# A nanobody against a Streptomyces 4'-phosphopantetheinyl transferase

The target is a Streptomyces protein containing a 4'-phosphopantetheinyl transferase domain, and the binder is a nanobody. Every structure and binding outcome described here comes from computation, with no experimental measurement behind it.

Target sequence: MSVARISRLLDSSSGRLLADHFTNREREELDRVSNGRLETLSGRIAAKEAVIKVLAPEGEIIRWAEVEILGPAGRAPRAHLSGRAAQLASERHLHAIEISISHEGPWAVAIAAGATGAPGTDRDRHNGGEA

Starting nanobody: QVQLVESGGGLVQSGDSLRLSCTASGRNSSLGAMGWYRQAPGKRRELVADILPGGLTYYADSVKGRFTISRDNTKDTVYLQMNSLKPEDTAVYYCNADDLRLRREYWGKGTQVTVSS

In silico complex, binder last:
Amino acid sequence: MSVARISRLLDSSSGRLLADHFTNREREELDRVSNGRLETLSGRIAAKEAVIKVLAPEGEIIRWAEVEILGPAGRAPRAHLSGRAAQLASERHLHAIEISISHEGPWAVAIAAGATGAPGTDRDRHNGGEA
Amino acid sequence: QVQLVESGGGLVQSGDSLRLSCTASGRNSSLGAMGWYRQAPGKRRELVADILPGGLTYYADSVKGRFTISRDNTKDTVYLQMNSLKPEDTAVYYCNADDLRLRREYWGKGTQVTVSS
């Protein structure tokens, strides 16, 4: 995910990108970021996209607010599913979805993997399906 | 490296439709988000529409409801269906794409769309 693209989306949306597509909890976490807020936001978007690829590889539309990415400072980010996203996870027998976010210069990258076995038995099942 | 080639521009009358296409050459299956921008004479380039890898779409308010962005990942092609065109839509339309493998953003050379009243 290009950080420059996310910057342009923010500039053109007049704040509606966050209001329409992020939960209150997500926005509160982003508001607390004192340095690298754009990079943090770009990483969260990449993570949402990676999780959606796991849940709907055939292209069903899932709202970003249904794939909540939370991670207070110093904590690894986690995905929290609701609504249709949660239903799809259940239909696919996914117990958990693990995410990993990295930043390299002007780029944010995320991978996601789902676990279908016993909870906690699979740390990295699937590379989120390459976009 | 990736090259983006736009097509489908032209001169049309107000109310007409056009469909723009943009194909990424160079065989890069690692394309991320793709989008369309436009620049009218004397104005800054503005976002028209974006489509993210997961299928989420975003539109500028001025085109929402009239324009539709879509992509065909098997052809590395993004489309812009433009309906109910207005003279205010007159601009050079540029394709844009992220290359996730090379971590670069690419721009096409643009295609002219002219809408006469």

Residues are numbered sequentially along each chain, without an antibody numbering scheme.

The starting design sits over the target helix bearing Arg5, Arg8 and Leu9. The binder's Ala33, Asp50, Asn96, Asp98 and Glu105 surround target Arg5, while framework Tyr37 hydrogen-bonds to target Arg8. The CDR2 loop lies across target Leu9, His21, Glu49 and Trp64, and CDR3 reaches a strand carrying target Glu104 and Trp107. Each round alters the best design so far, initially this one.

## Round 1

In CDR2, aspartate 50 changes to tyrosine. The aspartate forms a salt bridge with target Arg5 and rests against target Leu9.

Against the target, the tyrosine form is predicted to perform worse than the starting design, and it is dropped. It has no reliable modelled position, but the loss of a negative charge beside the arginine is a likely cause.

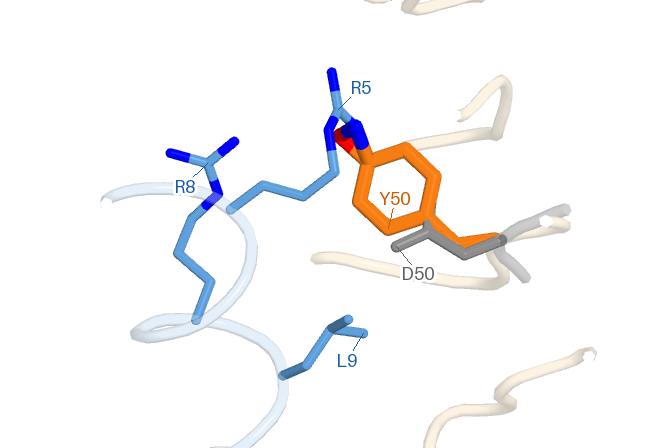
Aspartate 50 to tyrosine near target Arg5, Arg8 and Leu9, with the old side chain gray, the new one orange and target residues blue. Here and below, any dashes link polar atoms that lie close in one sampled model; the discussion ignores those that don't recur across predictions.

## Round 2

In CDR1, alanine 33 changes to glutamine. The alanine lies against target Arg5 and hydrogen-bonds to it through the backbone.

For the glutamine variant, the predicted affinity declines sharply, so alanine stays. The variant's placement is uncertain. A longer side chain may crowd the arginine that a methyl group accommodates.

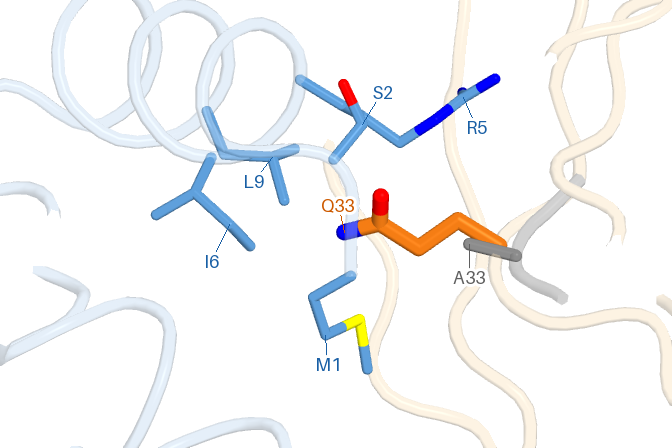
Alanine 33 to glutamine, with target Arg5, Ile6 and Leu9.

## Round 3

Glycine 35 in CDR1 changes to serine, and leucine 52 in CDR2 to valine. The glycine only grazes target Arg5, while the leucine contacts target Glu49 and Trp64.

The pair seems to hurt predicted binding badly and is discarded. No dependable complex emerges. Serine may intrude near the arginine, or the shorter valine may fall short of the tryptophan, but the effects cannot be separated.

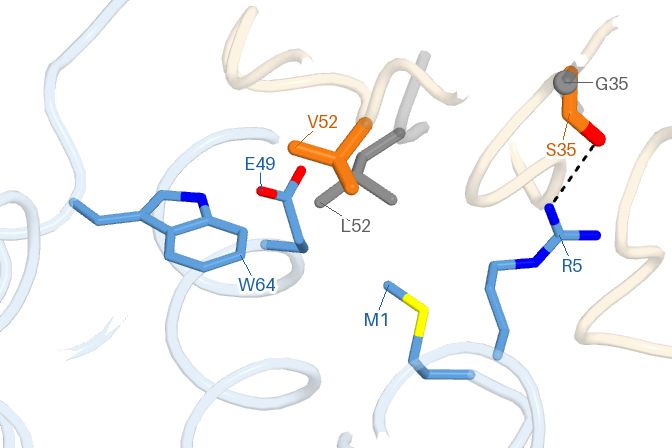
Glycine 35 to serine and leucine 52 to valine, with target Arg5, Glu49 and Trp64.

## Round 4

In CDR3, aspartate 98 changes to valine and arginine 103 to tyrosine. The aspartate pairs with target Arg5, hydrogen-bonds to the backbone of target Ser2 and touches target Trp107. The arginine pairs with target Glu104 and lies along Trp107, to which its backbone also hydrogen-bonds.

After these changes, the binder is expected to bind far more loosely, and neither is kept. Its position is unresolved, though neither new side chain can form a salt bridge, which probably matters.

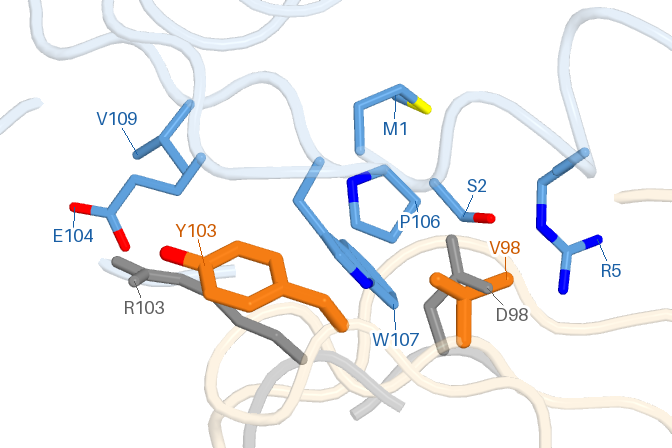
Aspartate 98 to valine and arginine 103 to tyrosine, laid onto the earlier design's pose, with target Arg5, Glu104 and Trp107.

## Round 5

Aspartate 98 changes to valine alone, at the position that meets target Ser2, Arg5 and Trp107.

For this variant, the modelled interface binds far worse, so aspartate stays. Again the placement is unreliable. Valine by itself suffices for a large loss, presumably because it supplies neither the charge nor the side-chain hydrogen bond. The effect of the previous round's tyrosine remains unknown.

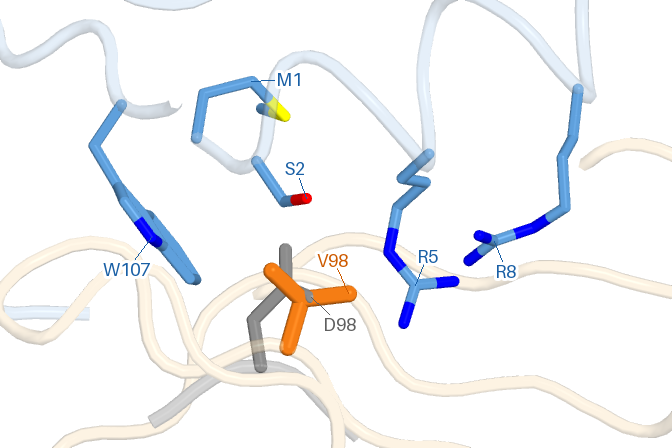
Aspartate 98 to valine, laid onto the earlier design's pose, with target Ser2, Arg5 and Trp107.

## Round 6

In CDR2, glycine 54 changes to arginine and leucine 56 to threonine. The glycine's backbone hydrogen-bonds to target Glu49, and the leucine leans on target His21 and Trp64.

This form is predicted to perform worse than the best design so far and is set aside. With no trustworthy model of the complex, the cause is open: arginine may be too bulky, or threonine too small and polar to cover the rings.

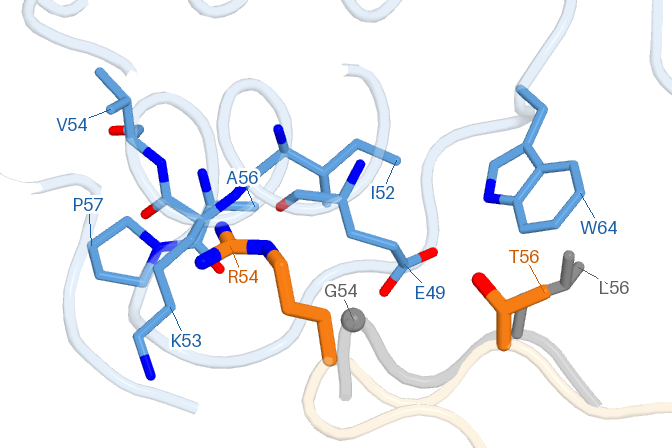
Glycine 54 to arginine and leucine 56 to threonine, laid onto the earlier design's pose, with target Glu49, Ile52, Lys53 and Trp64.

## Round 7

Alanine 33, which sits against target Arg5, changes to leucine.

For the leucine variant, the computed affinity declines steeply, and alanine is retained. The binder finds no well-defined position. Since polar glutamine and nonpolar leucine fare alike, size is the likely problem.

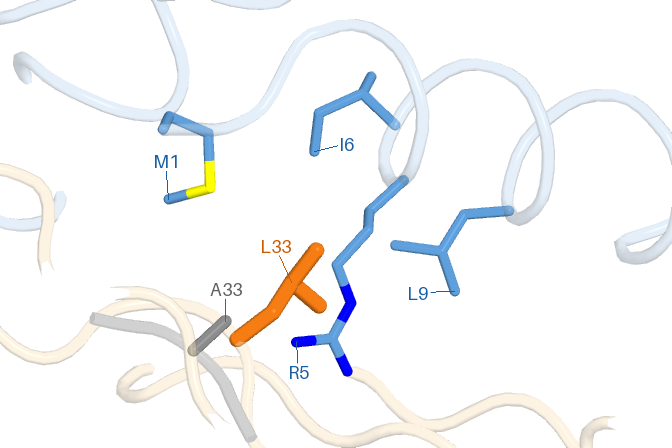
Alanine 33 to leucine, with target Met1, Arg5, Ile6 and Leu9.

## Round 8

In CDR2, glycine 54 changes to alanine and threonine 57 to isoleucine. The glycine offers its backbone hydrogen bond to target Glu49, and the threonine has no lasting contact with the target.

These changes seem to help predicted binding, and both enter the best design so far. Ala54 keeps the hydrogen bond and adds contact with target Glu49 and Ile52, while Ile57 makes no consistent contact. A methyl group filling a small gap is a plausible explanation, although an indirect effect of isoleucine cannot be excluded.

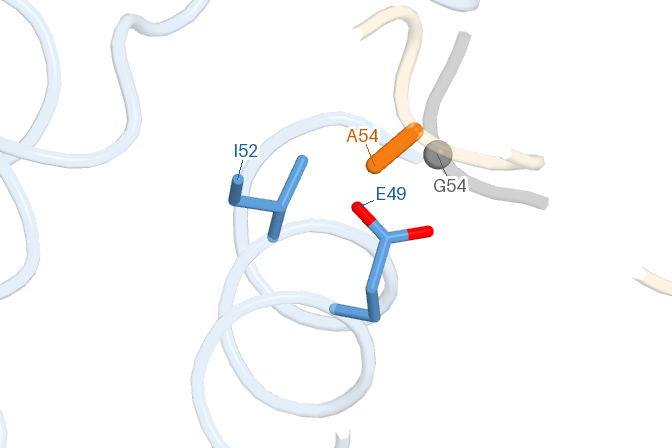
Glycine 54 to alanine, with target Glu49 and Ile52.

## Round 9

Leucine 56 and tyrosine 58, both in CDR2, change to asparagine. The leucine touches target His21 and Trp64. The tyrosine lies against target Leu9, Ser12 and Ser13 and hydrogen-bonds to the backbones of both serines.

After these changes, the binder is predicted to bind much more loosely, and they are dropped. Asn56 keeps both neighbours and hydrogen-bonds to target His21, while Asn58 touches target Leu9 and hydrogen-bonds to target Ser12. These bonds apparently cannot repay the loss of hydrophobic surface and the cost of stripping water from two amides.

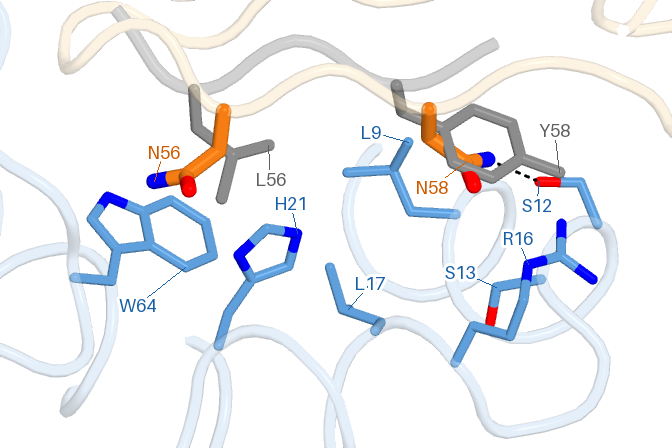
Leucine 56 and tyrosine 58 to asparagine, with target Leu9, Ser12, His21 and Trp64.

## Round 10

Tyrosine 58 changes to phenylalanine, and leucine 100 in CDR3 to glutamate. The tyrosine contacts target Leu9, Ser12 and Ser13, while the leucine merely brushes target Trp107.

For this variant, the modelled interface binds far better, and both changes are carried forward. Phe58 gives up the serines and nestles among target Leu9, Leu17, His21 and Trp64. Glu100 only skims target Met1 and Trp107, and the binder's Ala54 loses its close fit against target Glu49. Without a hydroxyl, the ring can probably settle into a largely hydrophobic pocket, though the glutamate may also contribute.

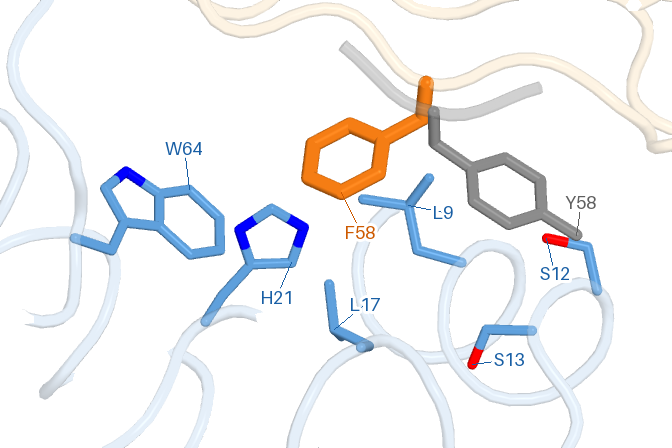
Tyrosine 58 to phenylalanine, with target Leu9, Ser12, Ser13, Leu17, His21 and Trp64.

## Round 11

Aspartate 50 changes to phenylalanine and phenylalanine 58 to leucine. The aspartate pairs with target Arg5 and touches target Leu9, while the ring contacts target Leu9, Leu17, His21 and Trp64.

This form is expected to perform far worse than the best design so far and is discarded. Phe50 retains only the contact with target Leu9, and Leu58 reaches the two target leucines but neither His21 nor Trp64. The missing salt bridge and the underfilled pocket may both count.

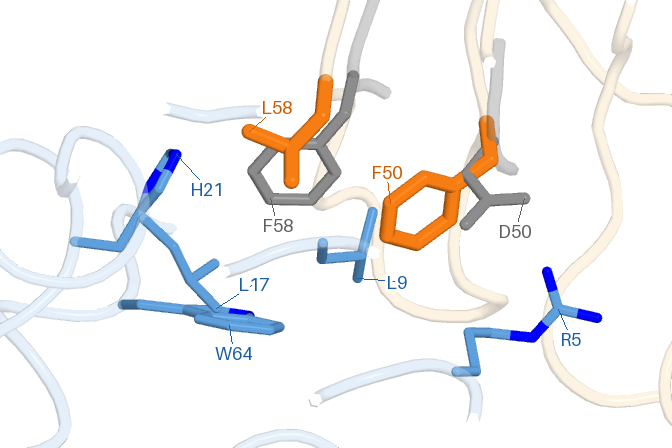
Aspartate 50 to phenylalanine and phenylalanine 58 to leucine, with target Arg5, Leu9, Leu17, His21 and Trp64.

## Round 12

Arginine 103 changes to glycine. The arginine forms a salt bridge with target Glu104 and meets target Trp107 through both side chain and backbone.

For the glycine variant, the predicted affinity declines, so arginine stays. Only the backbone hydrogen bond to target Trp107 survives at this position. The side chain probably matters for its charge and its cover of the tryptophan, and glycine may also loosen the loop.

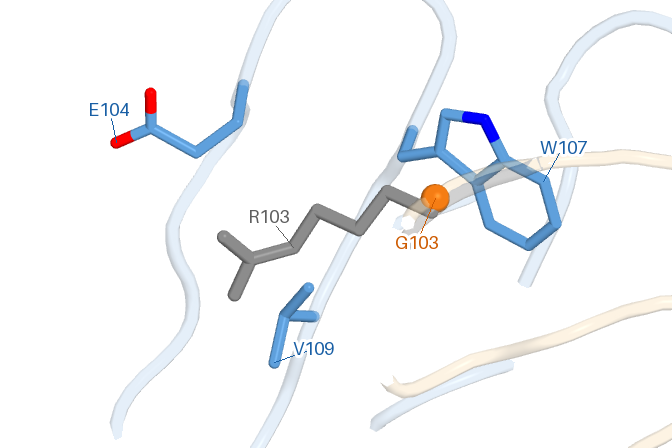
Arginine 103 to glycine, with target Glu104, Trp107 and Val109.

## Round 13

Aspartate 50 and CDR3 asparagine 96 both change to glycine. Each holds target Arg5, the first by a salt bridge and the second by a hydrogen bond.

The changes seem to hurt greatly in the prediction and are not kept. Gly50 loses regular contact, and Gly96 hardly reaches the arginine. The binder's Tyr37 switches its hydrogen bond from target Arg8 to Arg5, and its Asp61 gains one to target Ser14. These adjustments apparently cannot replace two partners of Arg5.

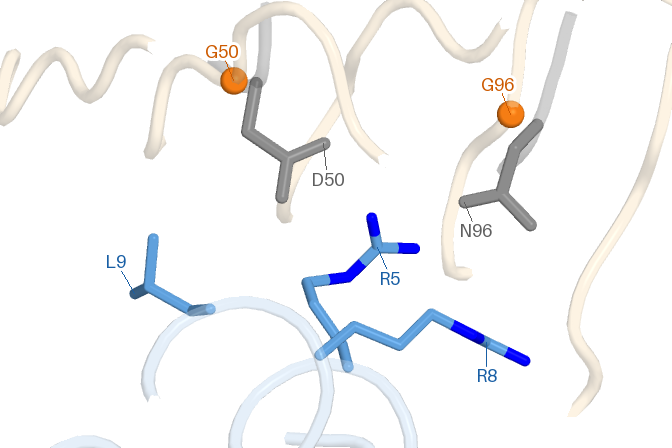
Aspartate 50 and asparagine 96 to glycine, with target Arg5, Arg8 and Leu9.

## Round 14

Alanine 54 changes to lysine, and glutamate 105 in CDR3 to tryptophan. The alanine touches target Ile52 and hydrogen-bonds through its backbone to target Glu49. The glutamate forms salt bridges with target Arg5 and Arg8.

After these changes, the binder is predicted to bind far more loosely, and both are dropped. Lys54 keeps the backbone bond but trades target Ile52 for Glu49 and Lys53, while Trp105 rests on target Trp107. Losing both salt bridges is a likely cause, and placing lysine beside a like charge may add to it.

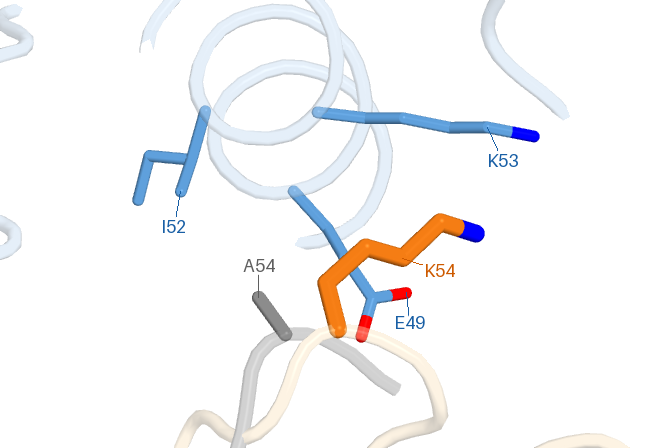
Alanine 54 to lysine, with target Glu49, Ile52 and Lys53.

## Round 15

Phenylalanine 58 changes to leucine, and aspartate 99 in CDR3 to threonine. The ring occupies the pocket of target Leu9, Leu17, His21 and Trp64, while the aspartate only grazes target Trp107.

For this variant, the computed interface binds worse, and it is set aside. Leu58 again misses target His21 and Trp64, and Thr99 stays peripheral. The binder's Arg103 also lies less closely against target Glu104. The lost ring is the likelier cause, and the larger drop in round 11 suggests that replacing Asp50 carried its own cost.

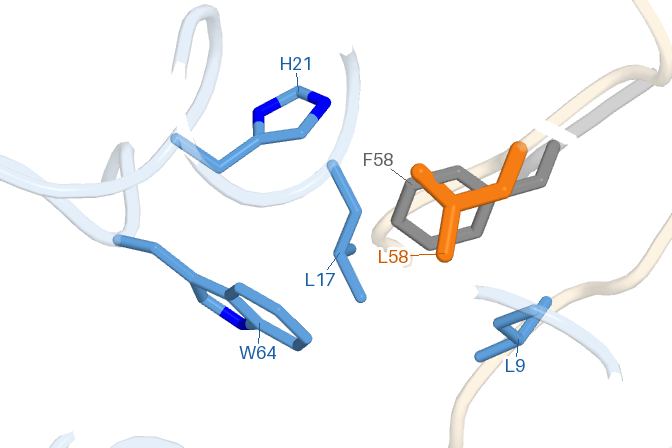
Phenylalanine 58 to leucine, with target Leu9, Leu17, His21 and Trp64.

## Round 16

Leucine 52 changes to phenylalanine. In the best design so far, the leucine contacts only target Trp64.

Against the target, the phenylalanine form is predicted to perform better, and it is kept. Phe52 holds on to target Trp64 and also reaches Met1, Arg5, Ile6 and Leu9. Elsewhere in the binder, Ala33 regains its backbone hydrogen bond to target Arg5, and Leu47 takes up a contact with target Leu9 as Asp50 loses one. The larger ring probably fills hydrophobic space that leucine leaves empty.

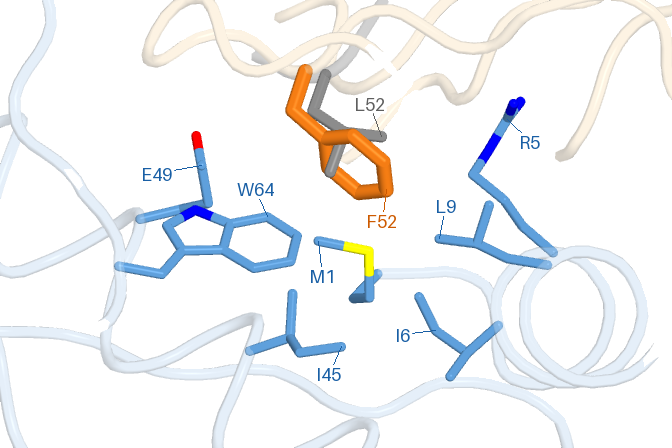
Leucine 52 to phenylalanine, with target Met1, Arg5, Ile6, Leu9 and Trp64.

## The resulting design

The best design overall comes from round 16 and differs from the start by Phe52, Ala54, Ile57, Phe58 and Glu100. Its interface is modelled with confidence, and its predicted binding is far better than the starting design's.

Final nanobody: QVQLVESGGGLVQSGDSLRLSCTASGRNSSLGAMGWYRQAPGKRRELVADIFPAGLIFYADSVKGRFTISRDNTKDTVYLQMNSLKPEDTAVYYCNADDERLRREYWGKGTQVTVSS

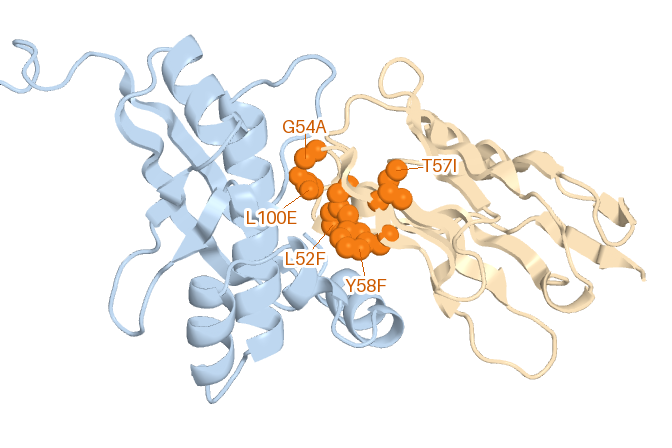
The whole final complex, with the target pale blue, the binder pale orange and the side chains that differ from the start as orange spheres.

## What this target wants from a binder

The predictions favor a polar, acidic cradle for target Arg5, built from the binder's Asp50, Asn96, Asp98 and Glu105, with Glu105 and Tyr37 also holding target Arg8. Single changes support the two aspartates, whereas Asn96 and Glu105 are altered only in pairs. Binder position 33 does best kept small, and Arg103 suits the strand bearing target Glu104 and Trp107.

Beside this cradle, they favor hydrophobic rings at binder positions 52 and 58, covering the surface around target Leu9 and Trp64. Leucine at 56 and alanine at 54 fit the edge of that patch. Only Phe52 is shown to help on its own, and the contacts give Ile57 and Glu100 no clear role.

The predictions argue against removing acids around the target's arginines, enlarging position 33 or stripping the side chain from 103. With less certainty, because the changes come in pairs, they also disfavor long basic residues at 54 and smaller or polar side chains at 52, 56 and 58, even where these make hydrogen bonds.